# Side-chain swaps in a minibinder against a Clostridium GS26-related protein

The target was a Clostridium protein of the pyridoxinephosphate oxidase family, related to general stress protein 26 (GS26) of Bacillus subtilis.

Target sequence: MIDEKFLIESNELVESSKIVMVGTNGENGYPNIKAMMRLKHDGLKKFWLSTNTSTRMVERLKKNNKICLYFVDDNKFAGLMLVGTIEILHDRASKEMLWTDGCEIYYPLGIDDPDYTALCFTAEWGNYYRHLKNITFKIDEIYNY

Starting binder, 63 residues: DDDDVSDDDLQRKLQAAILVVQASLSDQPDSAPPVSNEEFIALALGAFRIMFGSDILKKLLAQ

This is the structural model for those sequences.
Amino acid sequence: MIDEKFLIESNELVESSKIVMVGTNGENGYPNIKAMMRLKHDGLKKFWLSTNTSTRMVERLKKNNKICLYFVDDNKFAGLMLVGTIEILHDRASKEMLWTDGCEIYYPLGIDDPDYTALCFTAEWGNYYRHLKNITFKIDEIYNY
Amino acid sequence: DDDDVSDDDLQRKLQAAILVVQASLSDQPDSAPPVSNEEFIALALGAFRIMFGSDILKKLLAQ
Repeated sequence: MIDEKFLIESNELVESSKIVMVGTNGENGYPNIKAMMRLKHDGLKKFWLSTNTSTRMVERLKKNNKICLYFVDDNKFAGLMLVGTIEILHDRASKEMLWTDGCEIYYPLGIDDPDYTALCFTAEWGNYYRHLKNITFKIDEIYNY
Repeated sequence: DDDDVSDDDLQRKLQAAILVVQASLSDQPDSAPPVSNEEFIALALGAFRIMFGSDILKKLLAQ
């Protein structure tokens, strides 16, 4: 069931993609999708993002943290959807780990800026599409043998 | 290597940074203060630094 080639290609797509499309649960049951910076990842299992605490996204996540990430390469006609949950990280260690040169423009008070929110997405399953073929997979089956 | 980055690639990276800033601003509450052109440019250069690093940004600014 698990094709090693699709896993290699999915990881390459993630690694080359600094932008991820993030689908969240919007108002009145309508989805909200926006582009966000992908700051850090652990294979296909976990992805870290940041956002201003004041955004409407943070309120959406507090109500429902089940979300989707999507990566696309329209040159190769490839796409990766990851479905899972996102957690708001409150600890300073996580915020420090994600802090990099340039963040001060978004969070002028630094790591302790109350408008600095760190997020961790944990994937549960996904779908990889390339060359008019696709495969649906569960993350725990990839990383647990 | 920094020498492998083409001018076309720098422009694609800049476009990516601008997209992220536009997307973020669209998700701000109605009470958020408006963003000036100068602030937008700073945010875009900040996003570029975060996504691609300071060395690549220096190449962009040297154009």

The site on the target combined a largely nonpolar strand surface (Ile19, Ala35, Met37), a basic patch (Lys34, Arg56, Arg60) and a loop-and-helix segment from Thr100 to Tyr106. The binder faced it mainly with its first two helices. All structures and outcomes here were computed predictions, and none was measured in a laboratory. Each mutant was made from, and compared with, the best design so far, called the incumbent.

## The basic patch and helix 2

The first swap, D27T, replaced a helix 1 aspartate of the binder that formed salt bridges with target Lys34, Arg56 and Arg60 and hydrogen-bonded to the backbone of Arg56 and Met57. Predicted binding worsened sharply. The mutant could not be placed reliably on the target, probably because neutral threonine could not balance the clustered positive charges.

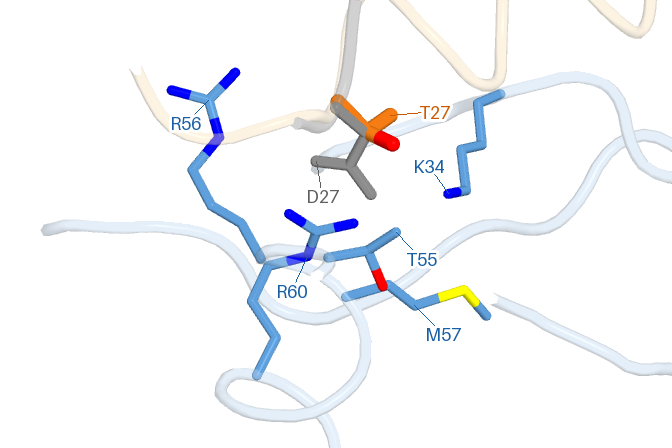
D27T, laid onto the earlier design's pose, with the old side chain gray, the new one orange, and target residues including Lys34, Arg56 and Arg60 blue. Only one of the repeated predictions is pictured each time, with dashes for its possible hydrogen bonds; some don't hold up in repeat predictions, and the text doesn't count them.

L43K changed a helix 2 leucine that rested against target Ile105 and Tyr106, with a backbone hydrogen bond to the latter. The modelled interaction was essentially unaffected, and the incumbent stayed. Lysine gave up Ile105 but kept the packing and hydrogen bond with Tyr106, suggesting that its aliphatic stem could stand in for leucine.

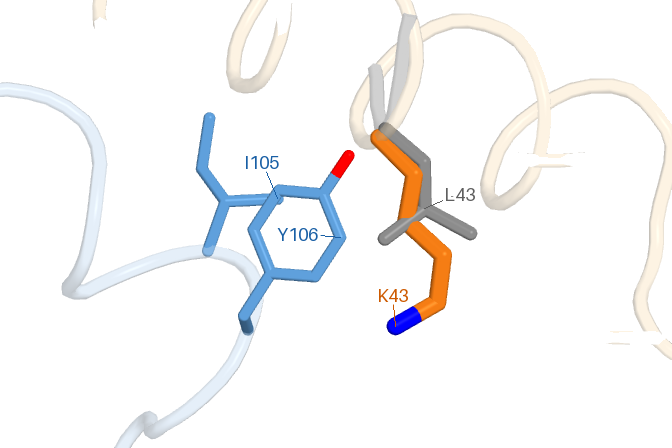
L43K beside target Ile105 and Tyr106.

M51E altered a helix 2 methionine that lay against target Lys18 and Met37. Binding was predicted to be much weaker than the incumbent's. No dependable bound arrangement emerged. The cost of putting a carboxylate against nonpolar Met37 may have outweighed any attraction to the lysine.

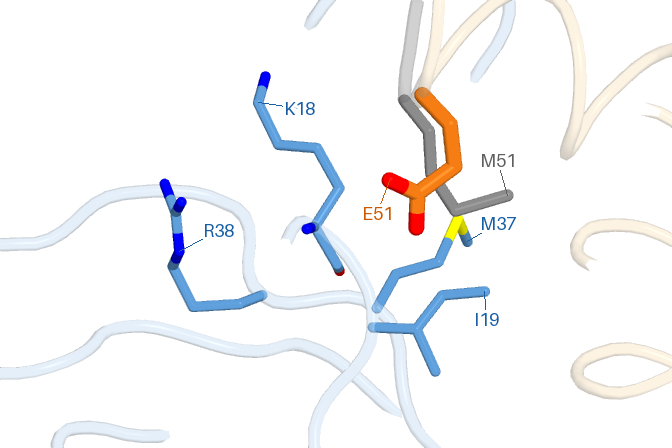
M51E with target Lys18, Ile19, Met37 and Arg38.

The next mutant combined L19Y, L43N and I50Y. Binder Leu19, on helix 1, had touched target Ala35, and Leu43 had met target Ile105 and Tyr106. Binder Ile50, on helix 2, had nestled among target Met37, Thr100, Gly102, Cys103 and Tyr106. The computed grip loosened greatly, and the binder's position became uncertain. Tyrosine may have been too large for the space around position 50, though the swaps were not separated.

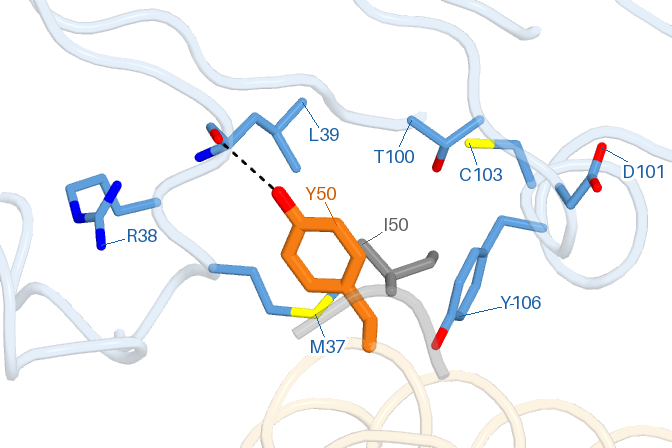
I50Y amid target Met37, Thr100, Cys103 and Tyr106.

## Helix 1 on the strand surface

A23V enlarged a helix 1 alanine that sat against target Ala35. It left the predicted hold far looser than the incumbent's. No credible complex was obtained, plausibly because the helix ran too close to the strand to admit a branched side chain.

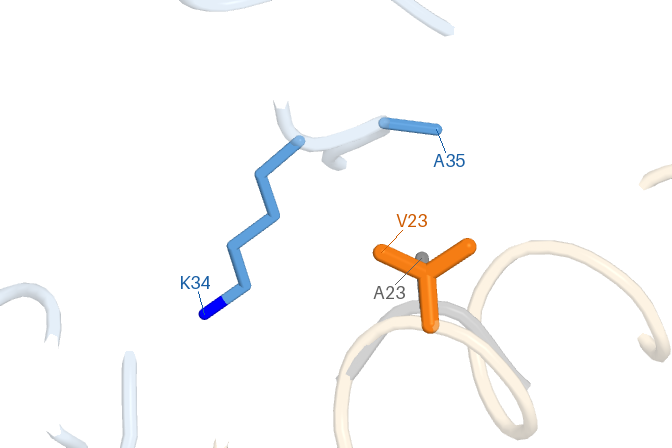
A23V opposite target Lys34 and Ala35.

V20L lengthened a helix 1 valine in contact with target Ile19 and Met37. This mutant was expected to bind more weakly than the incumbent. Leucine also reached target Ala35 and Met36, but binder Leu19 lost Ala35, and binder Asp27 lost its salt bridge to target Arg56. The extra bulk seemingly nudged the helix at its neighbours' expense.

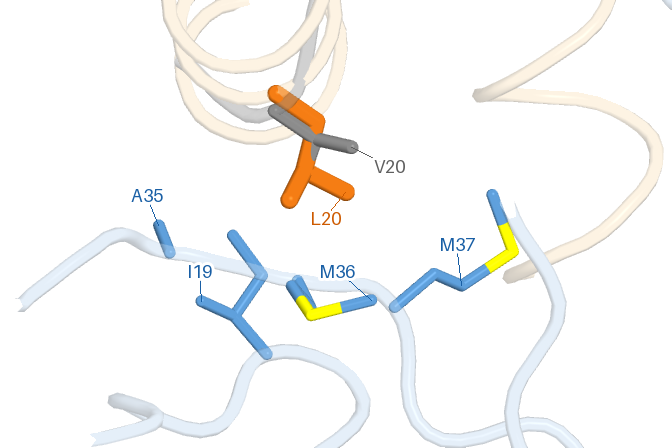
V20L with target Ile19, Ala35, Met36 and Met37.

## Helix 2 and the preceding loop

G46A added a methyl group to a helix 2 glycine that only grazed target Gly102, Ile105 and Tyr106. Predicted binding improved, and the mutant became the incumbent. Alanine settled against those same residues, although binder Ser54 lost its hydrogen bond to target Asp101. The methyl probably filled a shallow hollow, and alanine's preference for helices may also have helped.

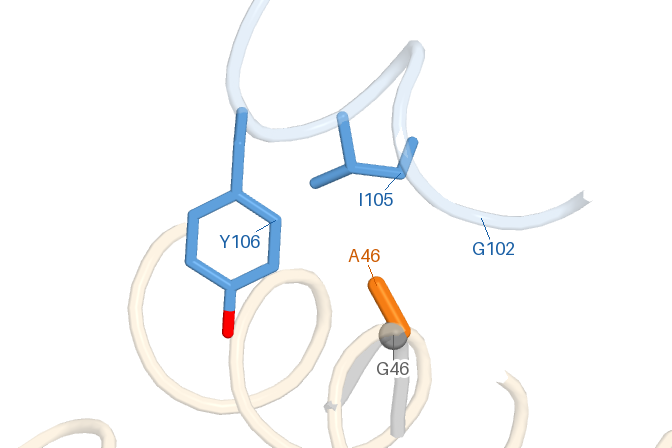
G46A facing target Gly102, Ile105 and Tyr106.

P29H, D30W and A46N came together. In the binder's loop, Pro29 had brushed target Ser54 and Arg56, and Asp30 had formed a salt bridge with Arg56; binder Ala46 had the packing just described. The modelled interaction suffered badly, with no trustworthy placement of the binder. Either the missing charge or a larger, polar residue at position 46 could have contributed, as could loss of the rigid proline.

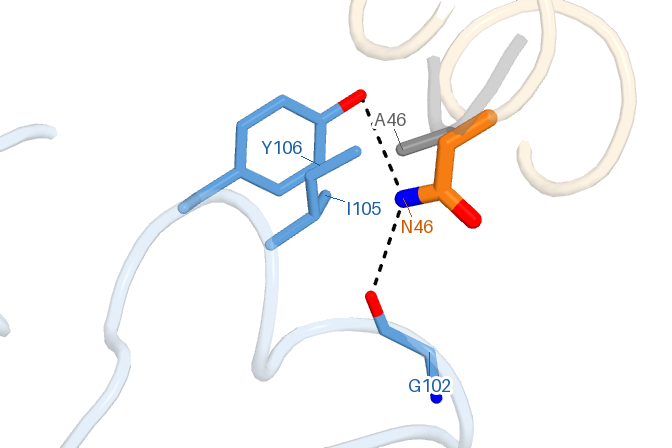
A46N near target Gly102, Ile105 and Tyr106.

Q28L replaced a loop glutamine that skimmed target Asn52, Ser54, Thr55 and Arg56. The prediction was for roughly unchanged binding, and the swap was not kept. Leucine leaned on target Thr55 and hydrogen-bonded through its backbone to Arg56, while binder Met51 reached target Ile19. These added contacts brought no evident benefit.

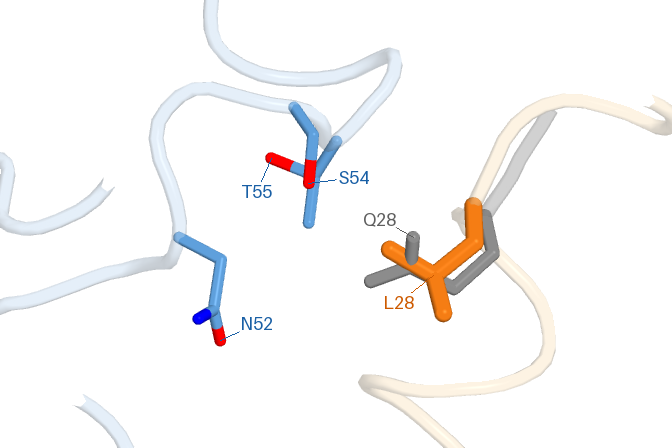
Q28L alongside target Asn52, Ser54 and Thr55.

A42T and A46L enlarged two alanines on binder helix 2. Ala42 had scarcely reached target Ile105, whereas Ala46 had fitted against target Gly102, Ile105 and Tyr106. The predicted grip slackened severely, and the complex was no longer well defined. As with asparagine, crowding at position 46 was a reasonable explanation, but neither larger residue was tested alone.

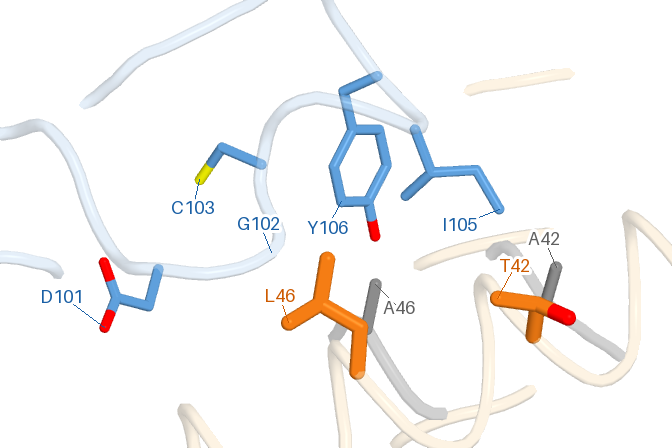
A46L and A42T with target Gly102, Ile105 and Tyr106.

L43R was paired with I50L. Binder Leu43 had covered target Ile105 and Tyr106, and binder Ile50 had occupied the pocket lined by target Met37, Thr100, Gly102, Cys103 and Tyr106. The pair left the computed hold looser. Arginine preserved the contacts at position 43, but the new leucine retained only Met37. Binder Ala46 also lost target Gly102, although binder Ala47 gained a backbone hydrogen bond to target Tyr106 and Met51 reached target Ile19. Poorer filling of the pocket was the likely cause.

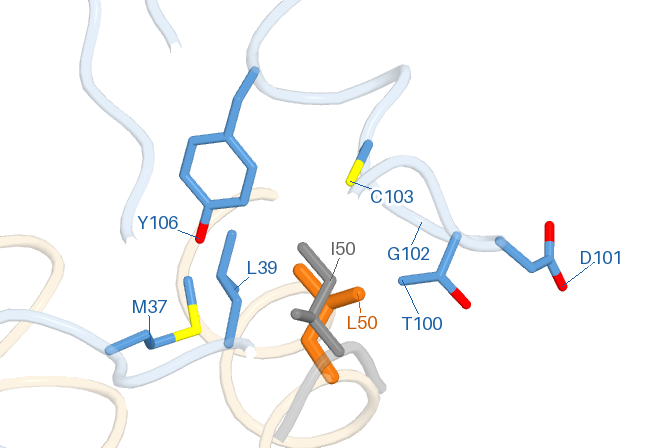
I50L in the double mutant, with target Met37, Thr100, Cys103 and Tyr106.

I50L was then made alone, changing the same pocket-filling isoleucine. The mutant was expected to bind far more weakly than the incumbent, and it found no reliable position. Because leucine and isoleucine are isomers, the pocket apparently selected for shape as well as hydrophobicity. The contacts did not clearly explain why the loss had been milder alongside L43R.

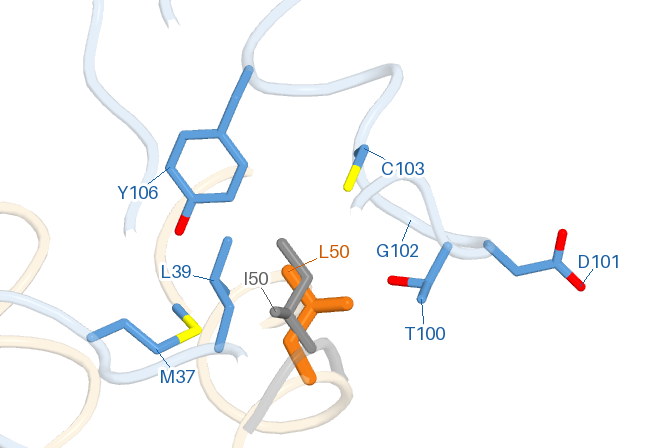
I50L alone, with target Met37, Thr100, Cys103 and Tyr106.

## The end of helix 1 and the interface rim

S24H and R49Q changed a helix 1 serine that hardly met target Asn52 and a helix 2 arginine that, in this incumbent, simply rested on target Asp101. Modelled binding improved, and both swaps were carried forward. Histidine packed against Asn52 and hydrogen-bonded to it, glutamine kept the Asp101 contact, and binder Asp27 gained packing with target Met57. Histidine's longer reach offered a plausible reason, but neither swap was isolated.

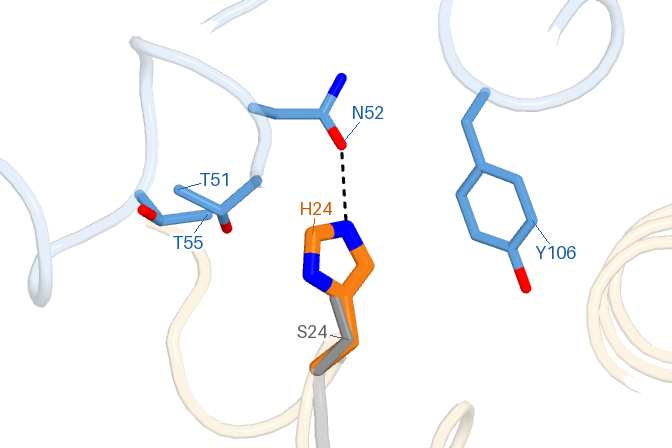
S24H with target Thr51, Asn52, Thr55 and Tyr106.

A23W replaced the helix 1 alanine that now made only glancing contact with target Lys34 and Ala35. The predicted interaction suffered heavily. Tryptophan spread across target Ile33, Lys34 and Ala35, so broader contact did not mean a better fit. As with valine, its bulk probably hindered the close approach of helix to strand.

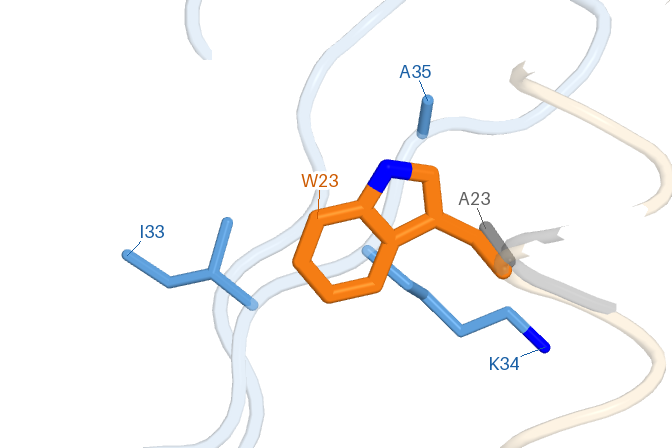
A23W beside target Ile33, Lys34 and Ala35.

Q11R, A23G and Q28A were introduced together. On binder helix 1, Gln11 had no consistent partner and Ala23 lightly touched target Lys34 and Ala35; in the loop, the Gln28 backbone hydrogen-bonded to target Arg56. Binding was predicted to be stronger, and this mutant became the incumbent. Arg11 still had no steady contact, while Gly23 and Ala28 only brushed the target. Elsewhere, binder Leu19 gained target Ile19 and binder Val20 gained target Met36. Binder His24 lost its hydrogen bond to target Asn52, and Asp27 lost its packing with target Arg56 and its hydrogen bond to Met57. Glycine may have let helix 1 settle closer, although credit could not be assigned to any one swap.

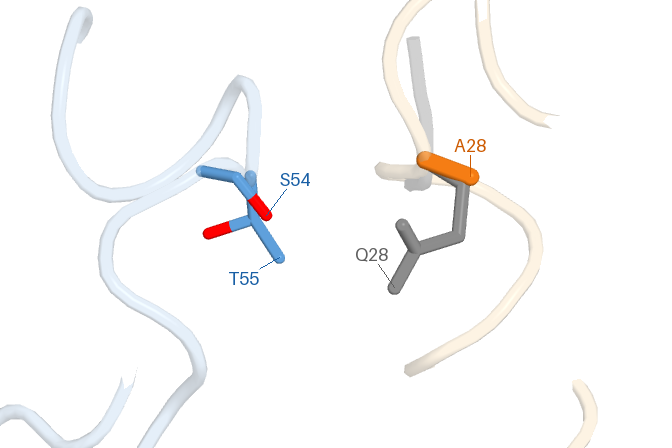
Q28A next to target Ser54 and Thr55.

F52Q exchanged a helix 2 phenylalanine that lay along target Lys18. The computed grip loosened drastically, leaving no convincing bound structure. The ring had presumably covered the lysine's aliphatic stem, or supported the binder's own fold, in a way that polar glutamine could not.

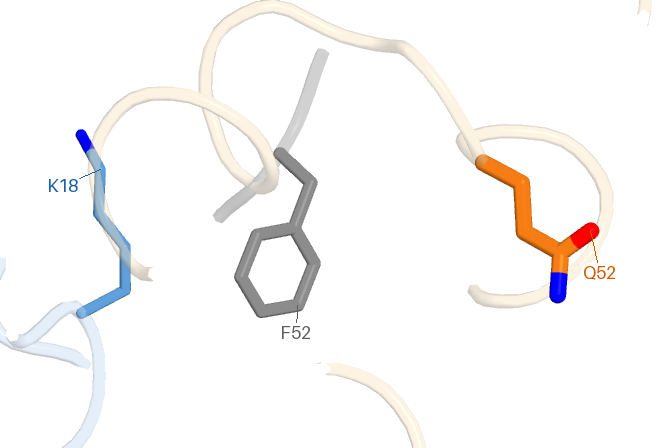
F52Q, laid onto the earlier design's pose, with target Lys18.

A16S, D30N and A47K spanned helix 1, the loop and helix 2. Binder Ala16 had grazed target Ile19, Asp30 had formed a salt bridge with target Arg56, and Ala47 had just reached target Met37 and Tyr106. The swaps left the predicted hold looser. Serine contacted Ile19 and lysine contacted Tyr106, but the salt bridge was gone. Binder Leu19, Val20 and Ala46 lost target Ile19, Met37 and Gly102, respectively. These losses probably outweighed the restored hydrogen bond from binder His24 to target Asn52 and renewed packing of binder Asp27 against Arg56.

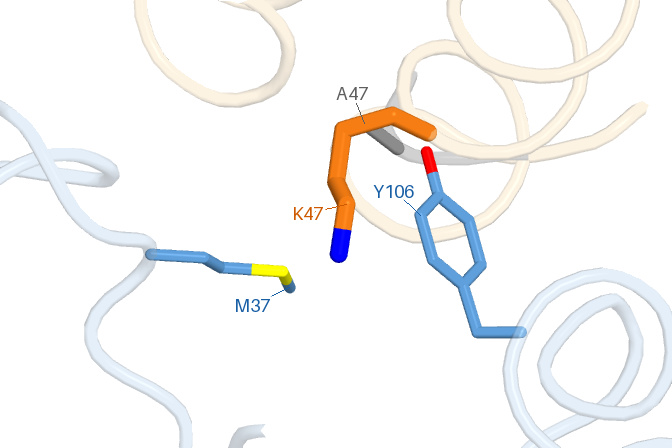
A47K with target Met37 and Tyr106.

G23S and H24Y altered neighbours on binder helix 1, where Gly23 had skimmed target Lys34 and Ala35 and His24 had rested against target Asn52 and Tyr106. The mutant was expected to bind far more weakly than the incumbent. Serine touched Ala35 and hydrogen-bonded to its backbone, and tyrosine kept histidine's partners. Binder Ala16 gained target Ile19, but binder Leu19 lost it and Val20 lost target Met36. Added bulk at either position may have displaced the helix.

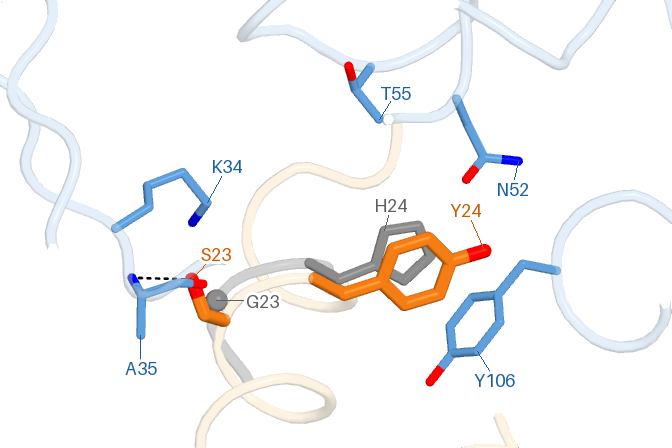
H24Y and G23S with target Lys34, Ala35, Asn52 and Tyr106.

## The whole interface

The best design carried Q11R, A23G, S24H, Q28A, G46A and R49Q. It was predicted to bind far better than the starting binder, and its interface was modelled with confidence.

Final binder: DDDDVSDDDLRRKLQAAILVVQGHLSDAPDSAPPVSNEEFIALALAAFQIMFGSDILKKLLAQ

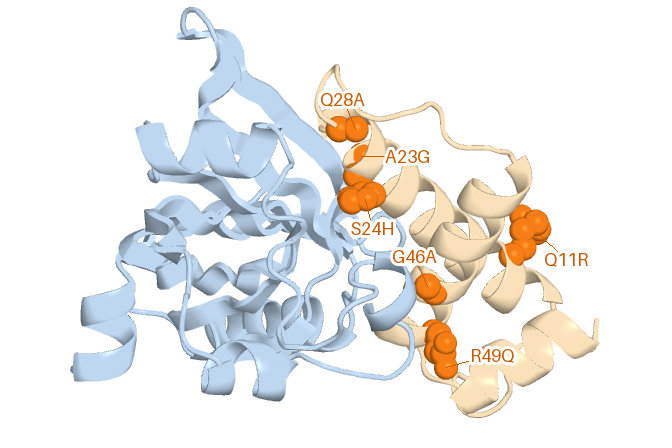
The final complex, with the target pale blue, the binder pale orange and side chains that differ from the start as orange spheres.

The predictions favored closely fitted nonpolar packing flanked by acidic side chains. On binder helix 2, this meant isoleucine at 50 for the pocket between target Met37 and Tyr106, alanine at 46, and hydrophobic Met51 and Phe52 near target Lys18. On helix 1, it meant Leu19 and a compact Val20 on the strand surface, a minimal residue at 23, and possibly histidine at 24. Binder Asp27 matched the basic patch, with probable support from Asp30. Binder positions 28 and 43 were more forgiving, accepting leucine and lysine, respectively.

The predictions disfavored removing the charge at binder position 27, making 51 or 52 polar, reshaping 50, and adding bulk at 20, at 23 or, less certainly, beyond alanine at 46. Side chains that let both helices sit close to the target appeared preferable to larger ones that merely touched more of it.